Substitutions in a nanobody against a phage head-tail connector protein

The target is a phage gp6-like head-tail connector protein from Clostridium (the sequence may be one domain of it): MNNILEDLKLKLNITWEDQDELLNHIINSSKEYLNYIAGRSIDYTMPFNKSILLECCRYDYNNARELFEINFNRELIALQIKNLVTEVNYDIK
The starting nanobody, the first baseline, with both chains numbered sequentially from their first residue: QVQLVESGGALVQPGGSLRLSCAASGFTVSRNNMRWYRQAPGKEREWVAGMTGFAGYTSYEDSVKGRFTISRDDARNTVYLQMNSLKPEDTAVYYCNVYRYGSYWGQGTQVTVSS

Folding the sequences together gives this model.
């Protein structure tokens, strides 16, 4: 099972725990944004979804969220299309 | 407050056509992924068609490709499902759907295809 916080810390070259609260906040807000883009709640253990999440978090951490949408436009469109078909049980609640 | 209201369902003969409407309020349809589902008696609700927000890419379940068309009217904040060449197996309650921090559904509209 992949640990998103630990993978993000590796991506950002962070070795200490004193930023864990900030990083978890960034992870949660990035998931909300990507779920909105995808039009469903998505599974971040899947490699493509996890990769996009980590990049979104990296841009946010560097105060560059606006550049994420520009630089990853194709990936965000792919995320929308891939998730347009969704099982009712996943979102019925 | 997000609200979806479907309309246009009717009794129609095989080979006929119908256009369903989904009037939306509380959000902008052109900025959200919009979907149509249907539920036939004794079956699970199934995805039928969808349209992405912004660019408006569309996708369809295999059994309706070439017969059904999803579209939207941004000025009226409404999504449509044009259904042509209707078959008895298309008989179902049709639902409009949007995801915005949770799923929202309309009340559904009944389509019955029978001679």
């Amino acid at each position: 099972m992949n640990n998103i916080l630990e993978d993000l810390k590796l991506k950002l070259n962070i070795t200490w725990e004193d930023q864990d609260e900030l990083l978890n906040h960034i992870i949660n807000s990035s998931k909300e944004y990507l779920n909105y883009i995808a039009g469903r709640s998505i599974d971040y253990t899947m490699p493509f979804n996890k990769s996009i999440l980590l990049e979104c978090c990296r841009y946010d951490y560097n105060n560059a969220r606006e550049l994420f949408e520009i630089n990853f436009n194709r990936e965000l469109i792919a995320l929308q299309i891939k998730n347009l078909v969704t099982e009712v049980n996943y979102d019925i609640k | 407050q997000v609200q979806l209201v479907e309309s246009g369902g009717a009794l129609v003969q095989p080979g006929g056509s119908l256009r369903l409407s989904c009037a939306a309020s509380g959000f902008t349809v052109s900025r959200n992924n919009m979907r149509w589902y249907r539920q036939a008696p004794g079956k699970e609700r199934e995805w039928v068609a969808g349209m992405t927000g912004f660019a408006g890419y569309t996708s369809y379940e295999d059994s309706v490709k070439g017969r059904f068309t999803i579209s939207r009217d941004d000025a009226r904040n409404t999504v449509y499902l044009q259904m042509n060449s209707l078959k008895p197996e298309d008989t179902a309650v049709y639902y409009c759907n949007v995801y915005r921090y949770g799923s929202y559904w309309g009340q559904g509209t009944q389509v019955t295809v029978s001679s």
All the structures and binding effects below come from computation; none of them was measured.

With G50D and T52I in place, predicted binding fell sharply. Both positions are in CDR2. In the baseline, T52 packed against target residues Q80, I81 and L84, while G50 only grazed L84. The mutant had no reliable predicted placement on the target, so its new contacts can't be read. One plausible reason is the negative charge D50 would bring close to the nonpolar L84, but the two substitutions came together and neither can be blamed alone. The baseline stayed as it was.

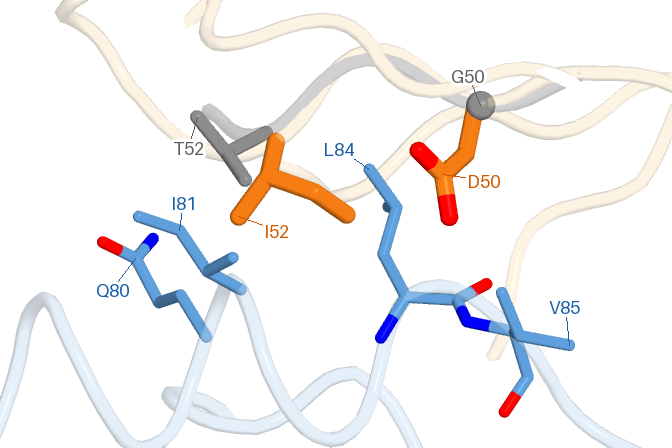
Close-up of T52I and G50D laid onto the earlier design's pose, with the old side chains gray, the new ones orange, and target residues Q80, I81, L84 and V85 blue. The close-ups each come from a single predicted structure, whose polar contacts are dashed; a bond that most other predictions lack is treated as absent in the text.

Against the target, R31W, T52H and Y57F together made for a far worse binder, by prediction. R31 is in CDR1, where its backbone hydrogen-bonded to target Y36. T52 and Y57 are in CDR2, with T52 on Q80, I81 and L84 and Y57 on I77 and I81. The model couldn't settle on a pose for the mutant. Both W31 and H52 are bulkier than what they replaced, so crowding may have contributed, though nothing here separates the three. The baseline was kept.

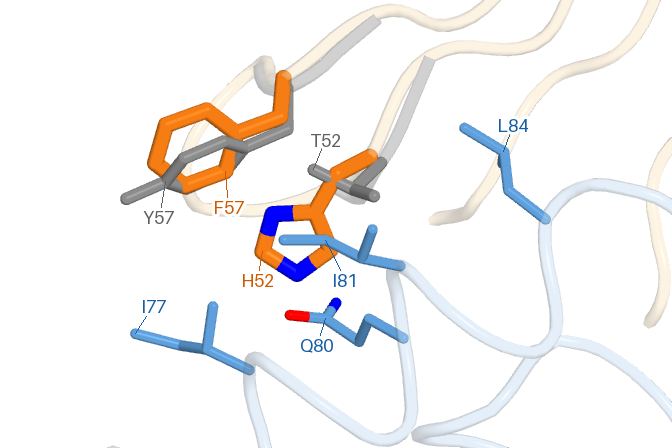
Close-up of T52H and Y57F laid onto the earlier design's pose, with target residues I77, Q80, I81 and L84.

Predicted affinity class for N33A, G50V and S59G: badly compromised. N33, in CDR1, had hydrogen-bonded through its side chain to the backbone of target I37 and A38 and to Q80, and had packed on G39. The two CDR2 residues did much less: G50 lightly touched L84, and S59 lightly touched L84 and V85. No trustworthy pose came out for the mutant. V50 puts a side chain where glycine had none, which may not fit beside L84, but with three changes at once that is only a guess. The baseline didn't change.

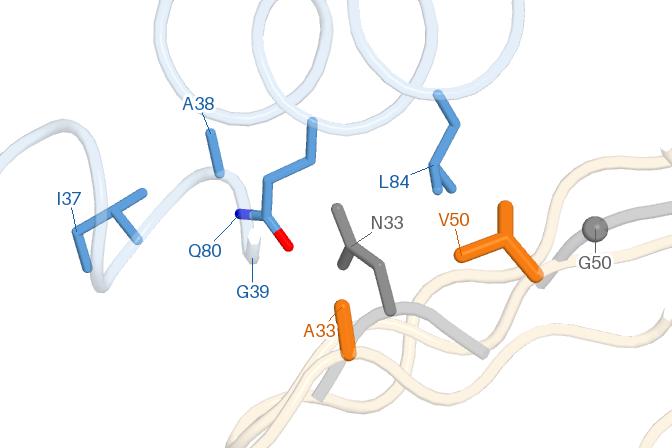
Close-up of N33A and G50V, with target residues I37, A38, G39, Q80 and L84.

With N33L and Y99H in place, predicted binding dropped by a large margin. N33 had the hydrogen bonds just described, which leucine can't make. Y99, in CDR3, packed on target N35, G39, R40 and S41. The mutant's placement was too uncertain to show what replaced those contacts. Histidine's ring is smaller and more polar than tyrosine's, so it may cover that patch less well, but the pair was never split. The baseline was retained.

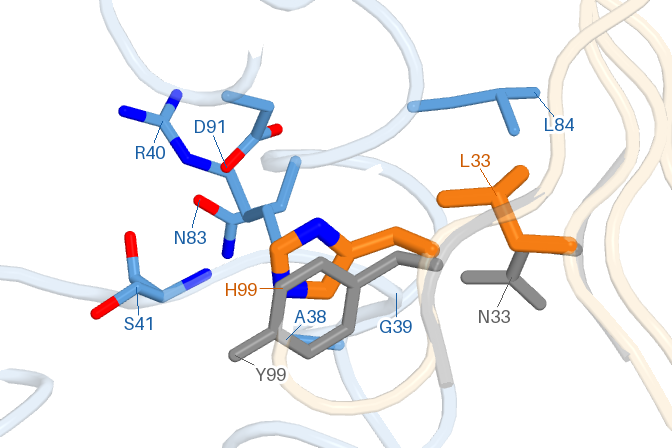
Close-up of Y99H and N33L laid onto the earlier design's pose, with target residues A38, G39, R40, S41, N83, L84 and D91.

Against the target, S59Y made for a much worse binder, according to the model. This was a single substitution, so the effect belongs to it. S59 is in CDR2 and made only light contact with target L84 and V85. The model gave no dependable pose with tyrosine there. The likeliest reason is size: a large aromatic ring replaced a very small side chain at a spot already close to the target. The baseline stayed put.

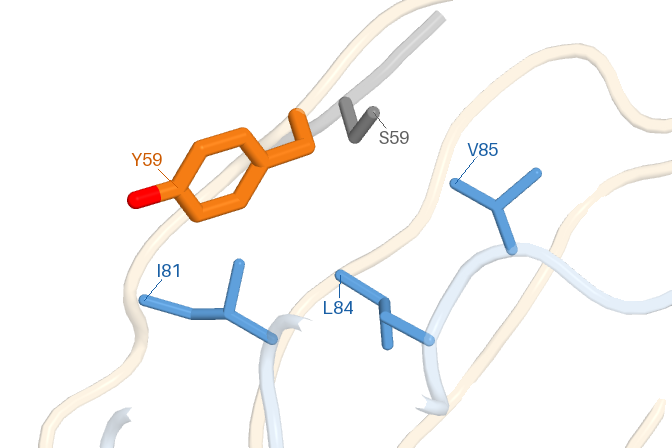
Close-up of S59Y, with target residues I81, L84 and V85.

Predicted affinity class for G50T and Y57F: severely compromised. Both positions are in CDR2. G50 brushed target L84, while Y57 packed on I77 and I81. Again the mutant could not be placed with confidence. Y57F takes away only a hydroxyl, whereas G50T adds a whole side chain next to L84, so the bulk at 50 is the more obvious suspect. That is an inference, since the two were tested together. The baseline carried on unchanged.

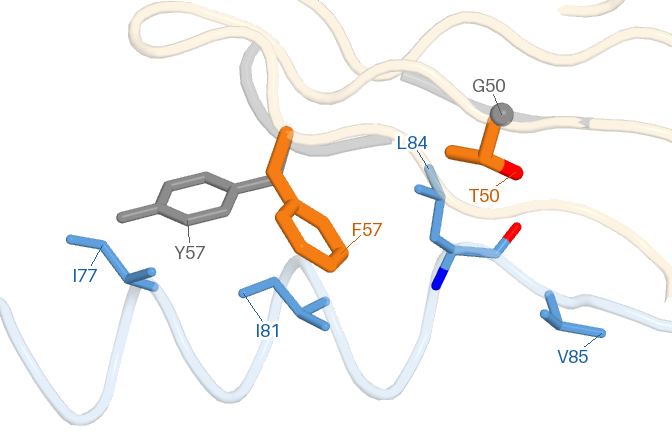
Close-up of Y57F and G50T laid onto the earlier design's pose, with target residues I77, I81, L84 and V85.

With Y99F in place, predicted binding fell, a plain loss but not one of the large ones. Y99, in CDR3, packed on target N35, G39, R40 and S41, and the mutant had no pose clear enough to compare. The substitution removes just the ring's hydroxyl, so that group may be worth something beside these mostly polar neighbors. The baseline contacts showed no hydrogen bond from it, however, so they don't really explain the loss. The baseline remained the same.

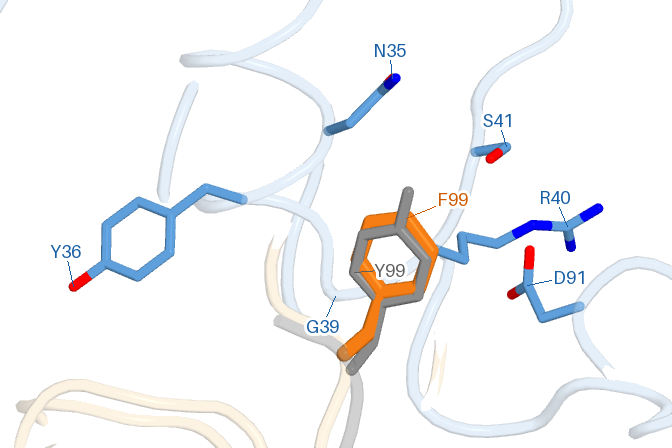
Close-up of Y99F, with target residues N35, Y36, G39, R40, S41 and D91.

Against the target, R35K and Y57R made for a far worse binder in the predictions. R35, in CDR1, hydrogen-bonded through its side chain to the backbone of target G39, N83 and L84, and packed on L84 and T86. Y57, in CDR2, packed on I77 and I81. The model found no convincing pose for the mutant. R57 would set a positive charge against two isoleucines, which is poor chemistry for a nonpolar patch, but R35K may have done harm too. The baseline was left alone.

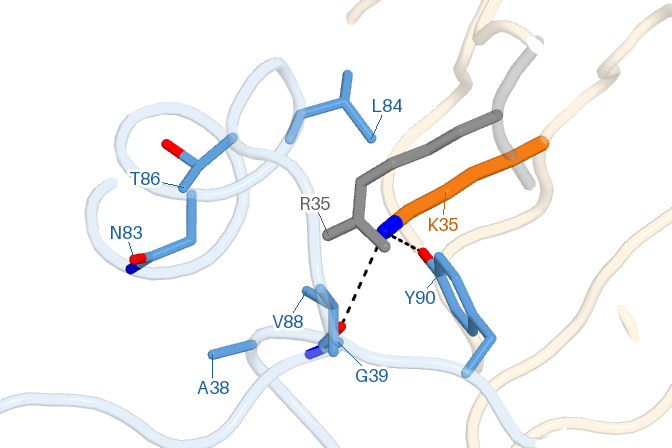
Close-up of R35K, with target residues A38, G39, N83, L84, T86, V88 and Y90.

Predicted affinity class for N32F, Y57L and Y99F: improved. In CDR1, N32 had barely reached target Y36, while F32 packed on Y36 and I37. In CDR2, L57 kept I81 but lost I77. In CDR3, F99 still covered N35, G39 and R40, added Y36 and lost S41. R31, itself unchanged, gained a salt bridge with E69, and its backbone hydrogen bond moved from Y36 to Q80. N33 lost its bond to the backbone of I37 and its packing on G39, but gained a bond to the backbone of Q80. The new aromatic contact at 32 is a reasonable explanation, especially as Y99F alone had been predicted to hurt, but the trio wasn't separated. All three substitutions went into the new baseline.

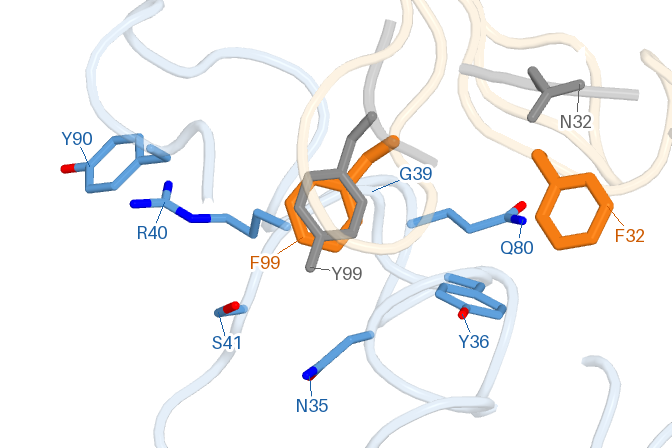
Close-up of Y99F and N32F, with target residues N35, Y36, G39, R40, S41, Q80 and Y90.

With N33V in place, predicted binding rose over that baseline. N33 had been hydrogen-bonding through its side chain to the backbone of target A38 and Q80 and packing on Q80 and L84. V33 gave up those bonds and packed on G39 and Q80 instead, while the unchanged S59 began to pack on L84. The gain belongs to this one substitution. A likely reason is that valine, being nonpolar, pays less than asparagine to leave water. N33V joined the baseline.

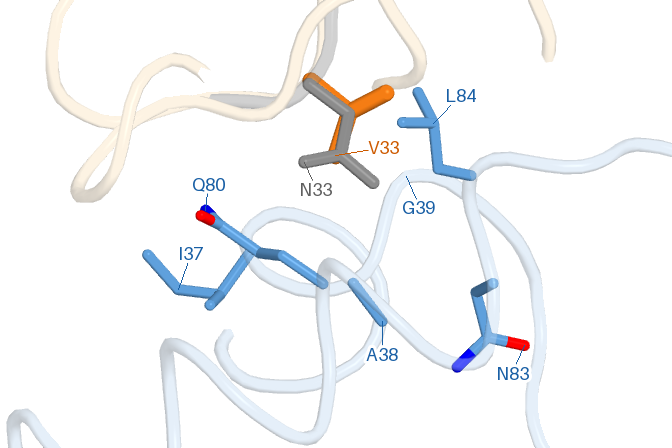
Close-up of N33V, with target residues I37, A38, G39, Q80, N83 and L84.

Against the target, F27Y and F99W made for an essentially unchanged binder, as predicted. In CDR1, F27 only touched target Y36, while Y27 packed on it. In CDR3, W99 kept N35, G39 and R40 and picked up Y36 and Y90, but lost S41. On paper that is more contact, yet the prediction didn't move, and the contacts don't say why. The two effects could also have offset each other. The baseline kept F27 and F99.

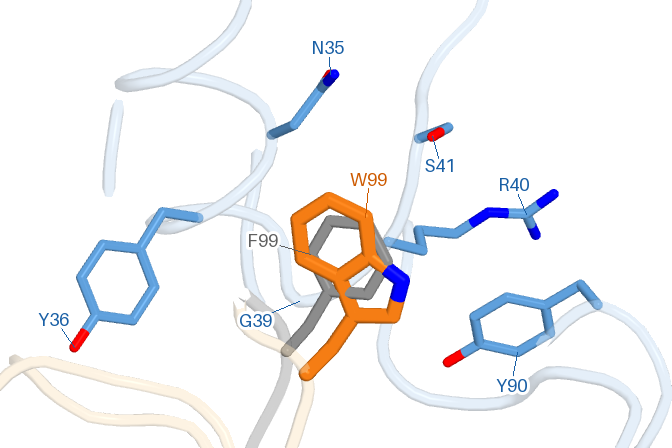
Close-up of F99W, with target residues N35, Y36, G39, R40, S41 and Y90.

Predicted affinity class for T52V, G53Q and F54L: heavily compromised. All three are in CDR2. V52 lost target I81 but kept Q80 and L84. G53 had hydrogen-bonded to Q80 through its backbone; Q53 did so through its side chain. F54 had packed on I37, E69, L76, I77 and Q80, with a backbone hydrogen bond to Q80; L54 kept only the packing on L76, I77 and Q80. R31 lost its E69 salt bridge and its bond to Q80, returning to Y36, and F32 came off I37. R35 did gain a bond to the backbone of A38. Leucine is smaller than phenylalanine and has no ring, which probably accounts for some of the lost coverage, but the three weren't tested apart. The baseline stood.

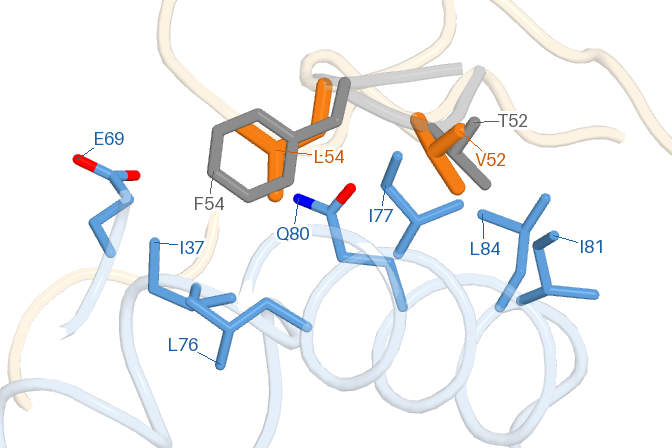
Close-up of F54L and T52V, with target residues I37, E69, L76, I77, Q80, I81 and L84.

With L57Y in place, predicted binding stayed about level. This restored the original CDR2 residue in the newer background. L57 packed on target I81; Y57 packed on I81 and also L84. Both side chains can cover I81, which may be all this position needs, and the extra contact brought no predicted gain. The baseline kept L57.

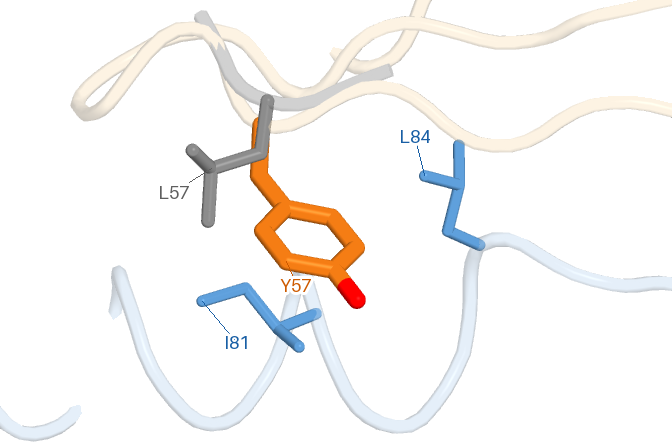
Close-up of L57Y, with target residues I81 and L84.

Against the target, M51D made for a far worse binder, the model predicted. M51 is in CDR2 and only lightly touched target L84. With aspartate there, the pose was no longer reliable. As a lone substitution, this one takes the full blame. The probable reason is charge: a nonpolar side chain beside a leucine gave way to a negatively charged one. The baseline was unaffected.

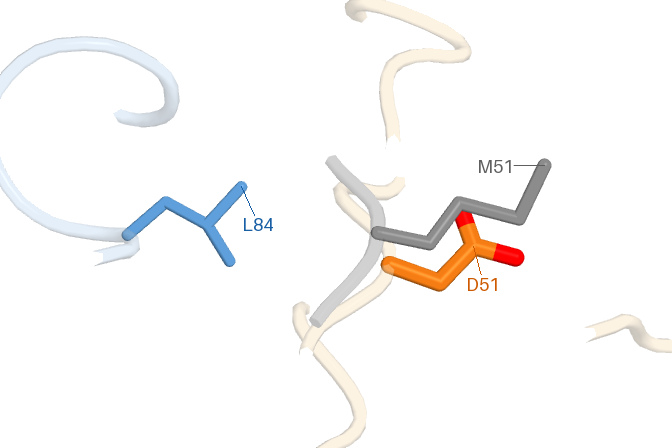
Close-up of M51D, with target residue L84.

Predicted affinity class for V33Q: strongly compromised. V33, in CDR1, packed on target G39 and Q80. The glutamine mutant had no pose worth reading, so its contacts are unknown. Glutamine is both longer than valine and polar, and either property could make it a poor fit in this tight spot. The substitution was made alone, so the loss is its own. The baseline kept V33.

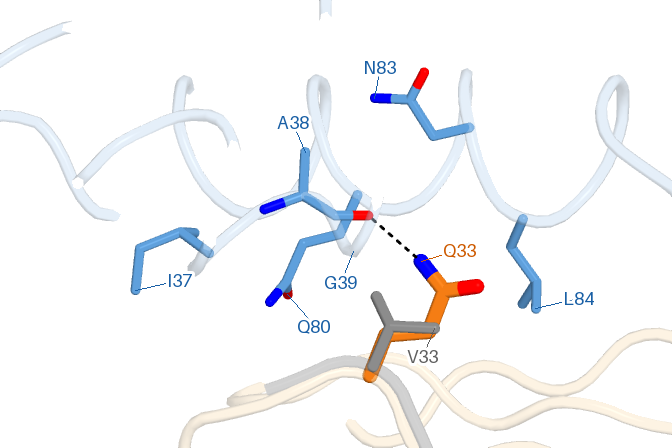
Close-up of V33Q, with target residues I37, A38, G39, Q80, N83 and L84.

With T52S and G53A in place, predicted binding fell steeply. In CDR2, T52 had packed on target Q80, I81 and L84, while S52 kept only Q80. G53's backbone hydrogen bond to Q80 disappeared, leaving A53 with a slight touch. R31 again lost E69 and Q80 and went back to Y36, and F32 lost I37. W47, in the framework, gained packing on L84 and a side-chain bond to its backbone, which evidently didn't compensate. Serine lacks threonine's methyl group, which fits the lost packing, but the pair can't be untangled. The baseline held.

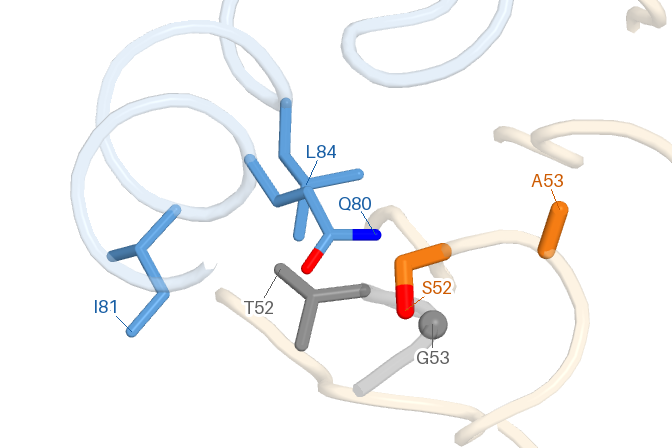
Close-up of T52S and G53A, with target residues Q80, I81 and L84.

Against the target, F99Y and Y101A made for a better binder, by prediction. Both are in CDR3. F99 had packed on target N35, G39, R40 and S41; Y99 kept all four and added Y36. Y101 had packed on E32, while A101 gave that up for a faint touch on Y36. Tyrosine's hydroxyl may suit the polar residues around it, in line with the predicted loss when Y99F was made alone. Whether Y101A helped or was merely tolerated is unresolved. Both substitutions entered the baseline.

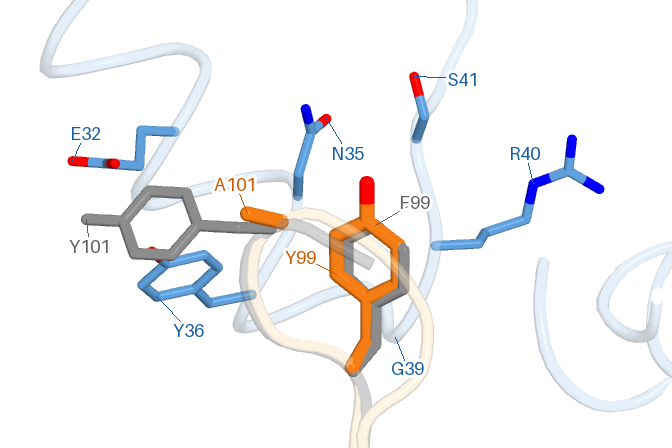
Close-up of F99Y and Y101A, with target residues E32, N35, Y36, G39, R40 and S41.

That mutant is the overall best, predicted to bind far better than the starting nanobody. It differs from the start by N32F, N33V, Y57L and Y101A, with position 99 back to tyrosine: QVQLVESGGALVQPGGSLRLSCAASGFTVSRFVMRWYRQAPGKEREWVAGMTGFAGLTSYEDSVKGRFTISRDDARNTVYLQMNSLKPEDTAVYYCNVYRAGSYWGQGTQVTVSS

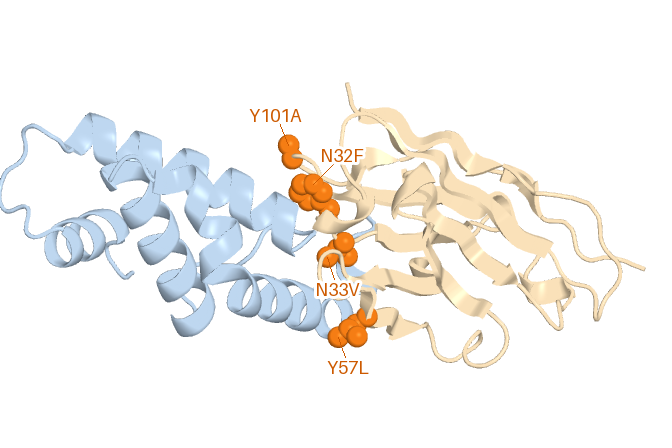
The whole final complex, with the target pale blue, the binder pale orange, and the side chains that differ from the start shown as orange spheres.

So what does this target want from a binder? The predictions favor an aromatic residue at 32 to cover target Y36 and I37, though N32F was only tried alongside other changes. At 33 they favor valine: it beat asparagine on its own, glutamine was far worse, and alanine and leucine failed only in company. At 99 they favor a large aromatic ring over N35, Y36, G39 and R40, with tyrosine the best supported and histidine doubtful.

In CDR2, keep T52, G53 and F54, which together cover Q80, I81, L84, I77 and their neighbors. Every mutant that changed any of them was predicted to be far worse, although always in combination. Position 57 accepts leucine or tyrosine about equally, while arginine there looks risky. R31 is worth keeping for its salt bridge with E69, and R35 for its bond to the backbone of G39.

Around L84, avoid bulk and charge. S59 should stay small, since tyrosine alone was costly, and M51 shouldn't become acidic. G50 is best left as glycine, as aspartate, valine and threonine all appeared in failed mutants, though never alone. Finally, more contacts didn't always mean better predicted binding, and whether any of these designs really binds is still unknown.